# Side-chain chemistry of a minibinder against the thioesterase YbgC

The site on the acyl-CoA thioester hydrolase YbgC from Acidobacteriota asks a binder to cover nonpolar surface while accommodating the charges in and around it. The target's strands expose Met63, Val65, Leu116 and Val118 alongside Arg89 and Glu114, and adjoining loops add Arg93, Arg123 and Arg124. All structures and binding outcomes described here are computed, not measured.

Target sequence: MTAPESERPVARVEVEVRYAETDQMGVVHHANYLVWFELARTRLCALAGCHYAEIERSGYLLMVVGATLRYRAAARYGDRVEVTARLARLASRALTFAYEVRRAGELLATGTTEHLWVEAASRRPTTLPAPLRAPFGALAGRPGGEP

Starting binder sequence: GDDDELYGVSEEDLITELGRNFLKRFRAFKAGKAKDPARSAARFEEIRNLFVEALKEDDLPELRALLAQFEAAR

Predicted structure:
Amino acid sequence: MTAPESERPVARVEVEVRYAETDQMGVVHHANYLVWFELARTRLCALAGCHYAEIERSGYLLMVVGATLRYRAAARYGDRVEVTARLARLASRALTFAYEVRRAGELLATGTTEHLWVEAASRRPTTLPAPLRAPFGALAGRPGGEP
Amino acid sequence: GDDDELYGVSEEDLITELGRNFLKRFRAFKAGKAKDPARSAARFEEIRNLFVEALKEDDLPELRALLAQFEAAR
Repeated sequence: MTAPESERPVARVEVEVRYAETDQMGVVHHANYLVWFELARTRLCALAGCHYAEIERSGYLLMVVGATLRYRAAARYGDRVEVTARLARLASRALTFAYEVRRAGELLATGTTEHLWVEAASRRPTTLPAPLRAPFGALAGRPGGEP
Repeated sequence: GDDDELYGVSEEDLITELGRNFLKRFRAFKAGKAKDPARSAARFEEIRNLFVEALKEDDLPELRALLAQFEAAR
């Protein structure tokens, strides 16, 4: 049993929306949200002591197999937004991150990314590497309160 | 068990949910409705192969049915 998603560790990244990230109507393209999500989840893992480059060097990949994005309001050029990430679901071979994008407290968008652990050499799904069990368990809000 | 108590989510439930989402996205892609510029036929095949490998480890009847639907739709 894991803690409610809202009680789990959260990473925050601030992004100032650039002109290049917007379409002709001044609205941020959905692909740029995915880049923002990556920044936030990378930060989240780093807070738990898990750095993506080191994980990959040890022979494992956390492969994105899907993403969702739901807009509430537009993000526009010049906005300063806060992107948050938390680990929403964690299983032995799969996990899901959840994200929120806010401008001055206003929720602009939510999203998720869906992942499988993969052994890099074989490209086959694998279980969560043993050294990562404690850090990822803490990110999932397991009982006992470890960050 | 150890996996369920540590993670709090059944492996079967989460992986099957991801498979359901995968099929939905593939159907949107085939219908010309996909907006993610990273989506391609090759990427869908790569992800499909990961789910096929996952079936070798566990009996996941719903995921197997979802992959059969993917095969029929591609």

The starting design, a helical minibinder of 74 residues, meets the site mainly through its second and third helices, with the first at the edge. Each candidate is made from the best design so far and compared with it. Mutations always refer to the binder.

## Helix 2 and the flanking helices

The first candidate, Leu18→Pro, is far less likely to bind, by the model. Leu18 rests against the target's Glu114, whereas the proline variant finds no reliable placement. Proline removes most of that side chain and a backbone hydrogen-bond donor, so it probably harms both the contact and helix 2.

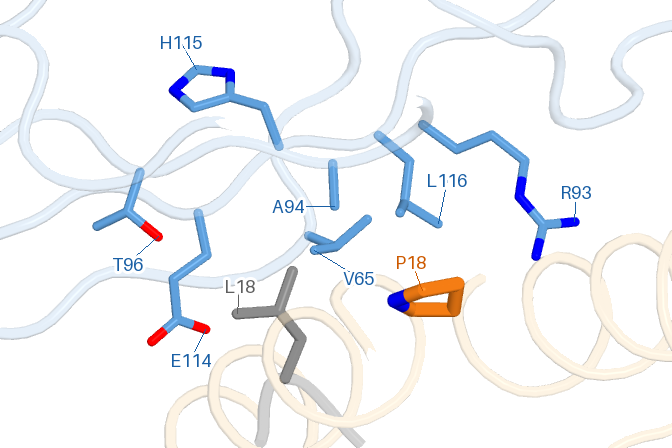
Leu18→Pro on the earlier pose near Val65, Glu114 and Leu116, with the old side chain gray, the new one orange and target residues blue. Only one of the repeated predictions is pictured each time, with dashes for its possible hydrogen bonds; the description keeps to bonds found in a majority of the models.

With Asn21→His and Glu46→Asn together, predicted affinity falls sharply. Asn21 hydrogen-bonds to the target's Glu114, and Glu46 in helix 3 forms a salt bridge with its Arg123. The mutations alter the shape of one partner and remove the charge of the other. The complex becomes uncertain, and the loss cannot be assigned to either alone.

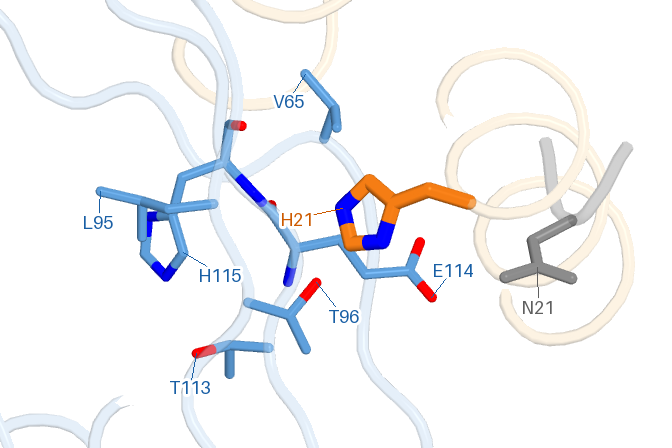
Asn21→His on the earlier pose, near the target's Thr96 and Glu114.

The pair Tyr7→Trp and Phe70→Tyr is computed to be favorable and is carried forward. In helix 1, Tyr7 touches the target's Leu90, Ala91, Ser92 and Leu128; the larger indole keeps Leu90 and turns to Ala140, Gly141 and Arg142. Position 70, in helix 4, has no lasting target contact with either residue. Elsewhere, the binder's Arg25 gains a hydrogen bond to Thr68 and its Ile15 leaves Leu116. Tryptophan is the more obvious explanation, but neither mutation is tested alone.

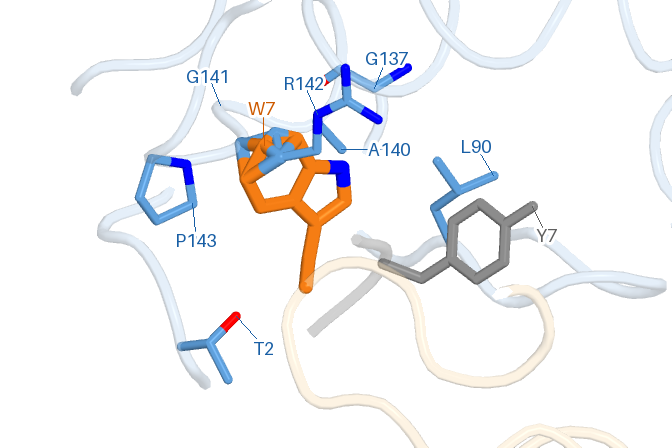
Tyr7→Trp beside the target's Leu90, Ala140, Gly141 and Arg142.

Arg25→His lowers predicted affinity. From helix 2, the arginine lies against the target's Gly66, hydrogen-bonds to Thr68 and the Ala67 backbone, and pairs with Glu114. Histidine, shorter and mostly neutral, keeps only the Ala67 bond, which suggests that reach and charge help in this pose. The binder's Glu11 also loses its bonds to the target backbone.

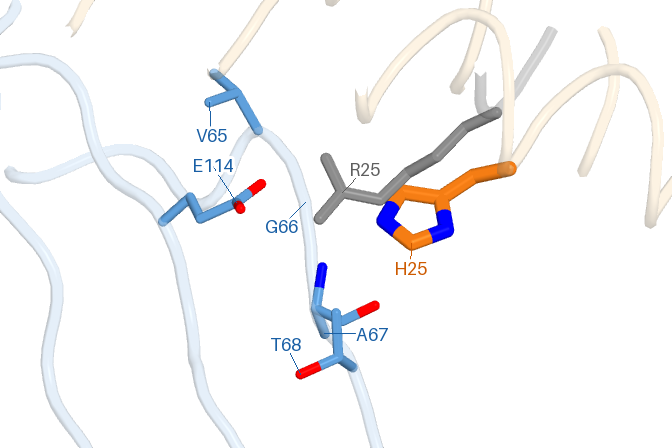
Arg25→His beside the target's Gly66, Ala67, Thr68 and Glu114.

Leu14→Ile, also in helix 2, is computed to be strongly unfavorable. Leucine fits against the target's Arg89, Ala91 and Ala94, but its isomer retains only Arg89, and the binder's Ile15 and Arg25 lose contacts too. Branching closer to the backbone apparently prevents the side chain from settling over the alanines.

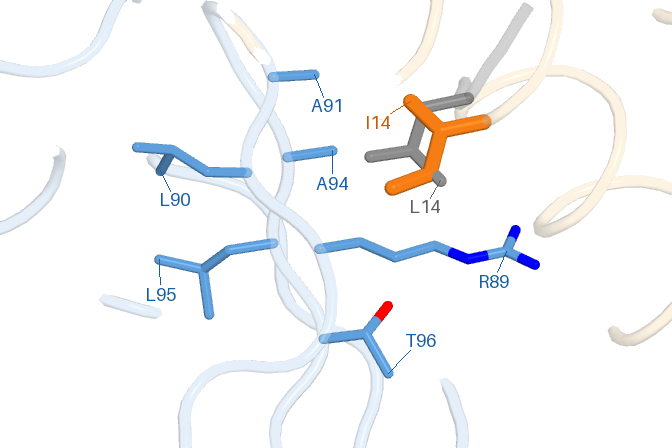
Leu14→Ile near the target's Arg89, Ala91 and Ala94.

## The loop before helix 3

Arg39→Phe makes the binder more likely to bind, by the model, and joins the best design so far. The loop arginine has no persistent partner, whereas the phenyl ring lies across the target's Val64, Val65 and Gly66. Covering this nonpolar stretch of strand plausibly explains the gain. The pose shifts, bringing the binder's Trp7 against Ala91 and its Glu46 against Met63. Arg25 gives up Gly66, Thr68 and Glu114, so those contacts seem dispensable in the new arrangement.

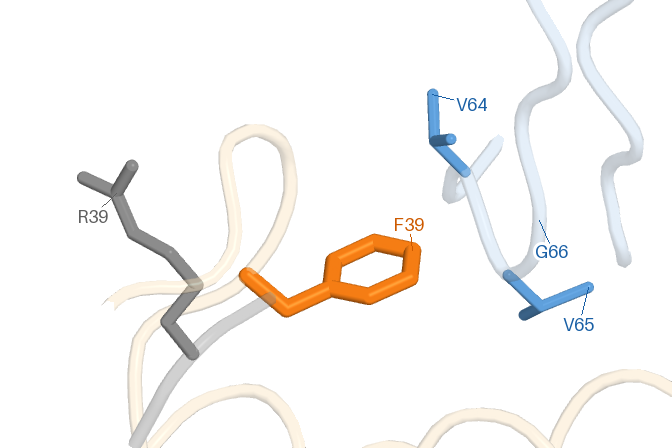
Arg39→Phe at the target's Val64, Val65 and Gly66, with the old binder laid onto the new pose.

## The target-facing side of helix 2

Predicted affinity drops steeply with Leu18→Gln. Leucine now touches the target's Val65 as well as Glu114, and with glutamine the model cannot settle on a binding mode. An amide is comfortable in a helix but costly to shield from water, which points to a need for nonpolar bulk here.

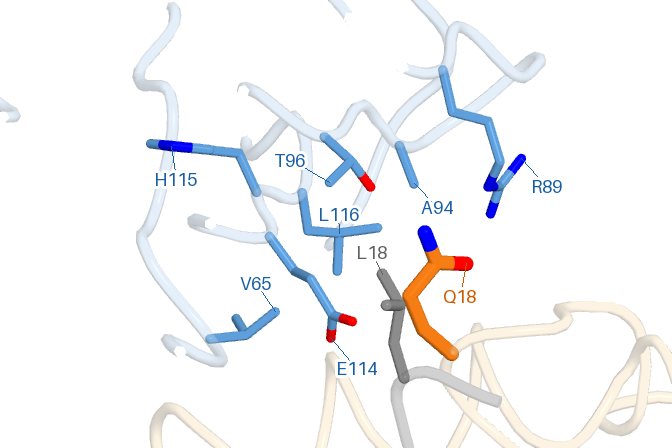
Leu18→Gln near the target's Val65, Thr96, Glu114 and Leu116.

The next candidate, Ile15→Val, is much less likely to bind in the prediction. Ile15 leans on the target's Arg93, and shortening it by one carbon leaves the complex poorly defined. That modest contact hardly explains so large an effect; isoleucine may also support the binder's own fold.

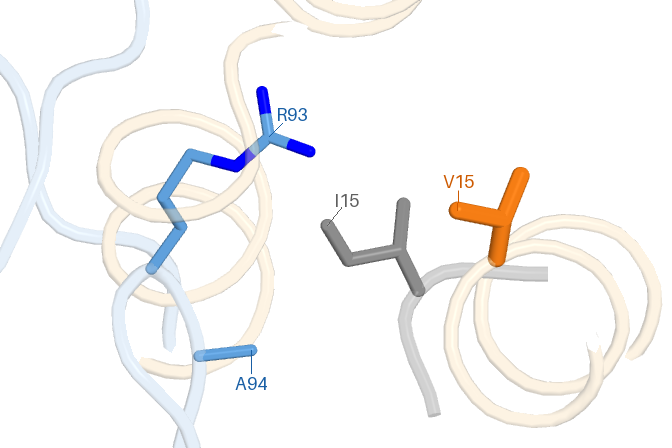
Ile15→Val on the earlier pose, beside the target's Arg93 and Ala94.

For Leu14→Trp, the computed effect is highly unfavorable. Leucine sits against the target's Arg89 and Ala94, while the tryptophan variant has no dependable docking position. Taken with the isoleucine result, this suggests a space that matches leucine and tolerates neither different branching nor a large ring.

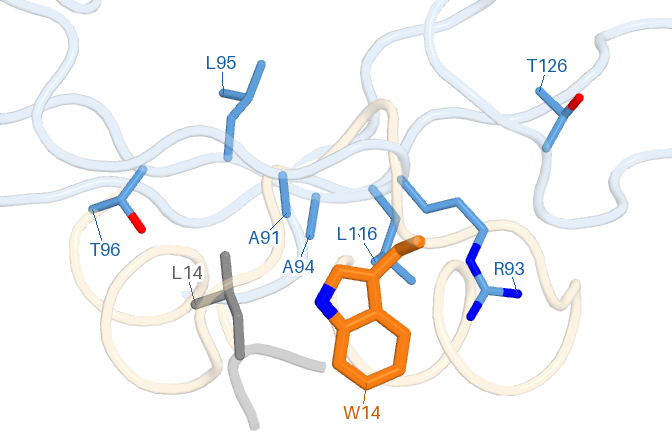
Leu14→Trp on the earlier pose, near the target's Ala91, Ala94 and Thr96.

## Helix 3 and its approach

Pro37→Asp brings a large fall in predicted affinity. This loop proline touches the target's His30 and Ala31, and no clear complex emerges without it. Aspartate adds charge and backbone freedom shortly before the binder's Phe39, so it may unsettle the loop that presents that ring.

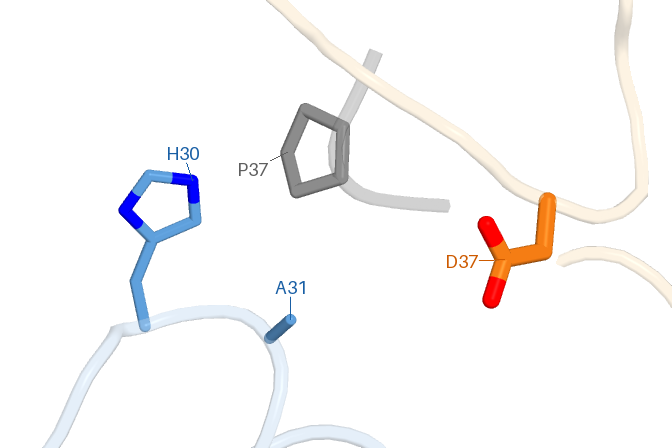
Pro37→Asp on the earlier pose, beside the target's His30 and Ala31.

By the model, Glu57→Trp leaves the binder far less likely to bind. Glu57, late in helix 3, forms a salt bridge with the target's Arg124; the variant cannot be placed with confidence. Loss of the complementary charge, the bulk of the indole, or both could be responsible.

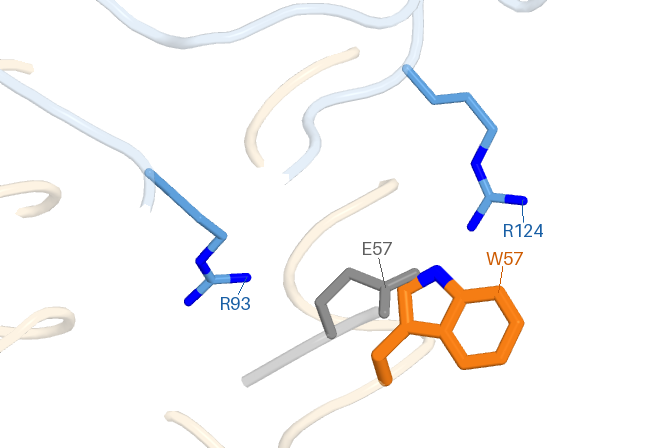
Glu57→Trp on the earlier pose, near the target's Arg93 and Arg124.

Predicted affinity rises with Ala54→Ile, and the mutation is kept. In helix 3, alanine only grazes the target's Arg93 and Pro125, whereas isoleucine reaches both Leu116 and Pro125. The added hydrocarbon appears to fill spare room between nonpolar partners, outweighing the loss of contact between the binder's Trp7 and Ala91.

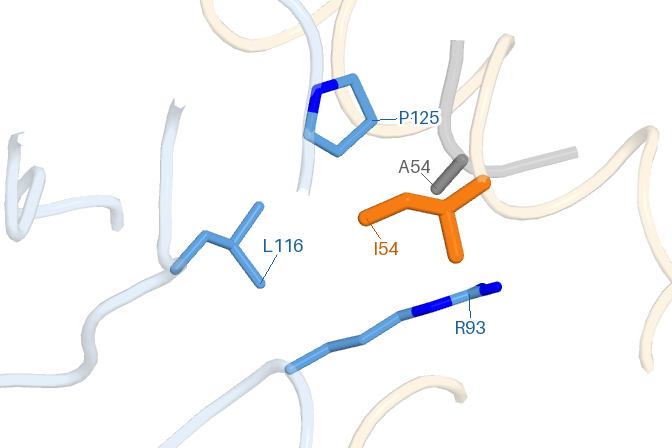
Ala54→Ile among the target's Arg93, Leu116 and Pro125.

## Helices 1 and 2

Glu11→Ala leaves predicted affinity about the same and is not adopted. Early in helix 2, the glutamate lies along the target's Ala91, Ser92 and Arg93, hydrogen-bonding to Ser92 and the Arg93 backbone. Alanine merely brushes this loop. The pose shifts, however: the binder's Trp7 gains Ala91 and Ser92, and the Leu6 backbone bonds to Arg142. These contacts may compensate, and polar bonds exposed to water often contribute little net energy.

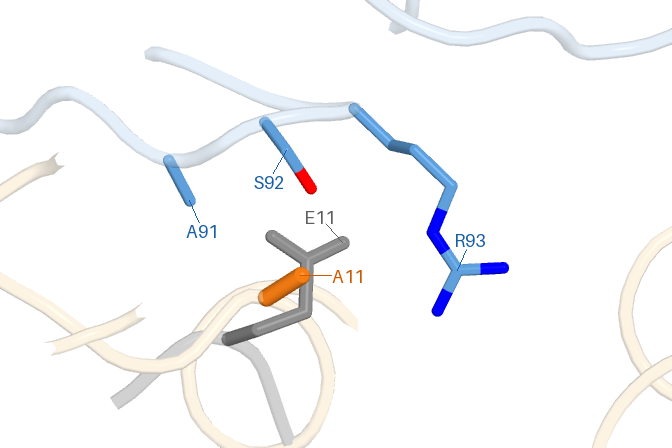
Glu11→Ala beside the target's Ala91, Ser92 and Arg93.

Leu18→Gln, now tried with Ile54 in place, is computed to be very unfavorable. Leucine here contacts the target's Glu114; glutamine touches Val65 and Glu114 and hydrogen-bonds to the Leu95 backbone. Yet the pose shifts and the binder's Phe39 loses Val65. The new bond probably fails to repay the burial of a polar group and the disturbed fit.

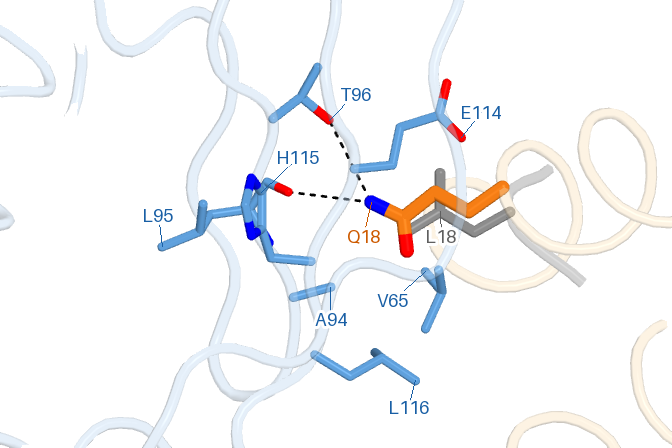
Leu18→Gln near the target's Val65, Leu95 and Glu114.

With Ile15→Phe, the modelled likelihood of binding falls far. Isoleucine at this stage only skims the target's Arg93 and Ala94, while phenylalanine presses against Arg93 and Leu116. The binder's Arg43 gains a bond to the Val64 backbone, but Glu11 loses its packing against Ser92 and Arg93. Since Glu11 itself can be replaced, that loss is an incomplete explanation. Together with valine, the result implies a narrow size tolerance at position 15.

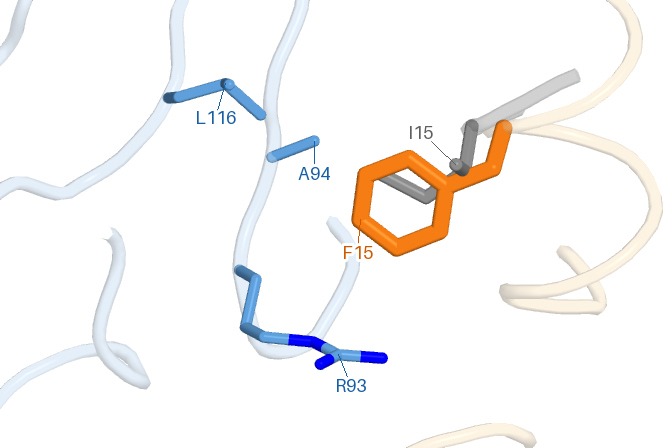
Ile15→Phe near the target's Arg93, Ala94 and Leu116.

Leu6→Tyr makes essentially no difference to predicted affinity, so leucine stays. This helix 1 leucine has no regular target contact. Tyrosine bonds to the target's Arg142 only through its backbone, and the binder's Arg43 bonds to the Val64 backbone. The ring itself finds no partner, consistent with a peripheral position.

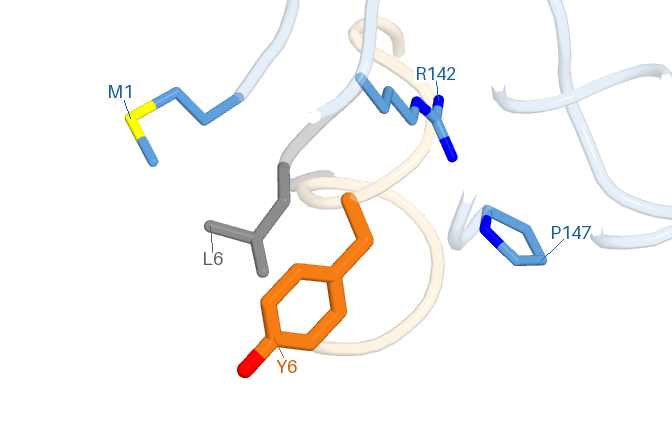
Leu6→Tyr near the target's Arg142, with the old binder laid onto the new pose.

## The assembled interface

The best design overall combines Tyr7→Trp, Phe70→Tyr, Arg39→Phe and Ala54→Ile. By the model, it is far more likely to bind than the starting design, and its interface is predicted with confidence.

Final binder sequence: GDDDELWGVSEEDLITELGRNFLKRFRAFKAGKAKDPAFSAARFEEIRNLFVEILKEDDLPELRALLAQYEAAR

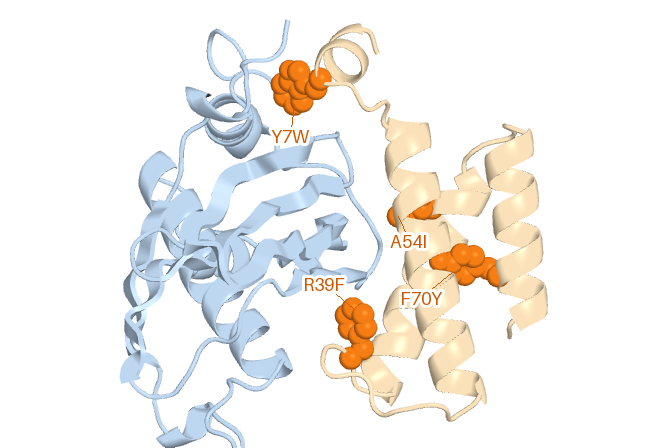
The final complex, with the target pale blue, the binder pale orange and side chains that differ from the start as orange spheres.

The predictions favor nonpolar side chains fitted closely to the target's strands: an aromatic ring at binder position 39 over Val64 to Gly66, and isoleucine at 54 against Leu116 and Pro125. The binder's Ile47, Leu50 and Phe51, never varied, extend this surface over Val65, Leu116 and Val118. Helix 2 is best left with leucine at 14 and 18 and isoleucine at 15, and the loop with proline at 37. Trp7 covers Arg142 and Glu146 at the edge, although its predicted benefit is inseparable from Tyr70.

Around this core, binder glutamates 17, 46 and 53 pair with the target's Arg89, Arg123 and Arg124, respectively, though their individual value is untested. The model prefers glutamate to tryptophan at 57 and arginine to histidine at 25, and tolerates the changes tried at 6 and 11. It disfavors proline or a polar amide at 18, reshaped side chains at 14 and 15, aspartate at 37, and the combination of His21 and Asn46. Extra bulk is favored where it covers unoccupied nonpolar surface without disturbing the residues that already fit.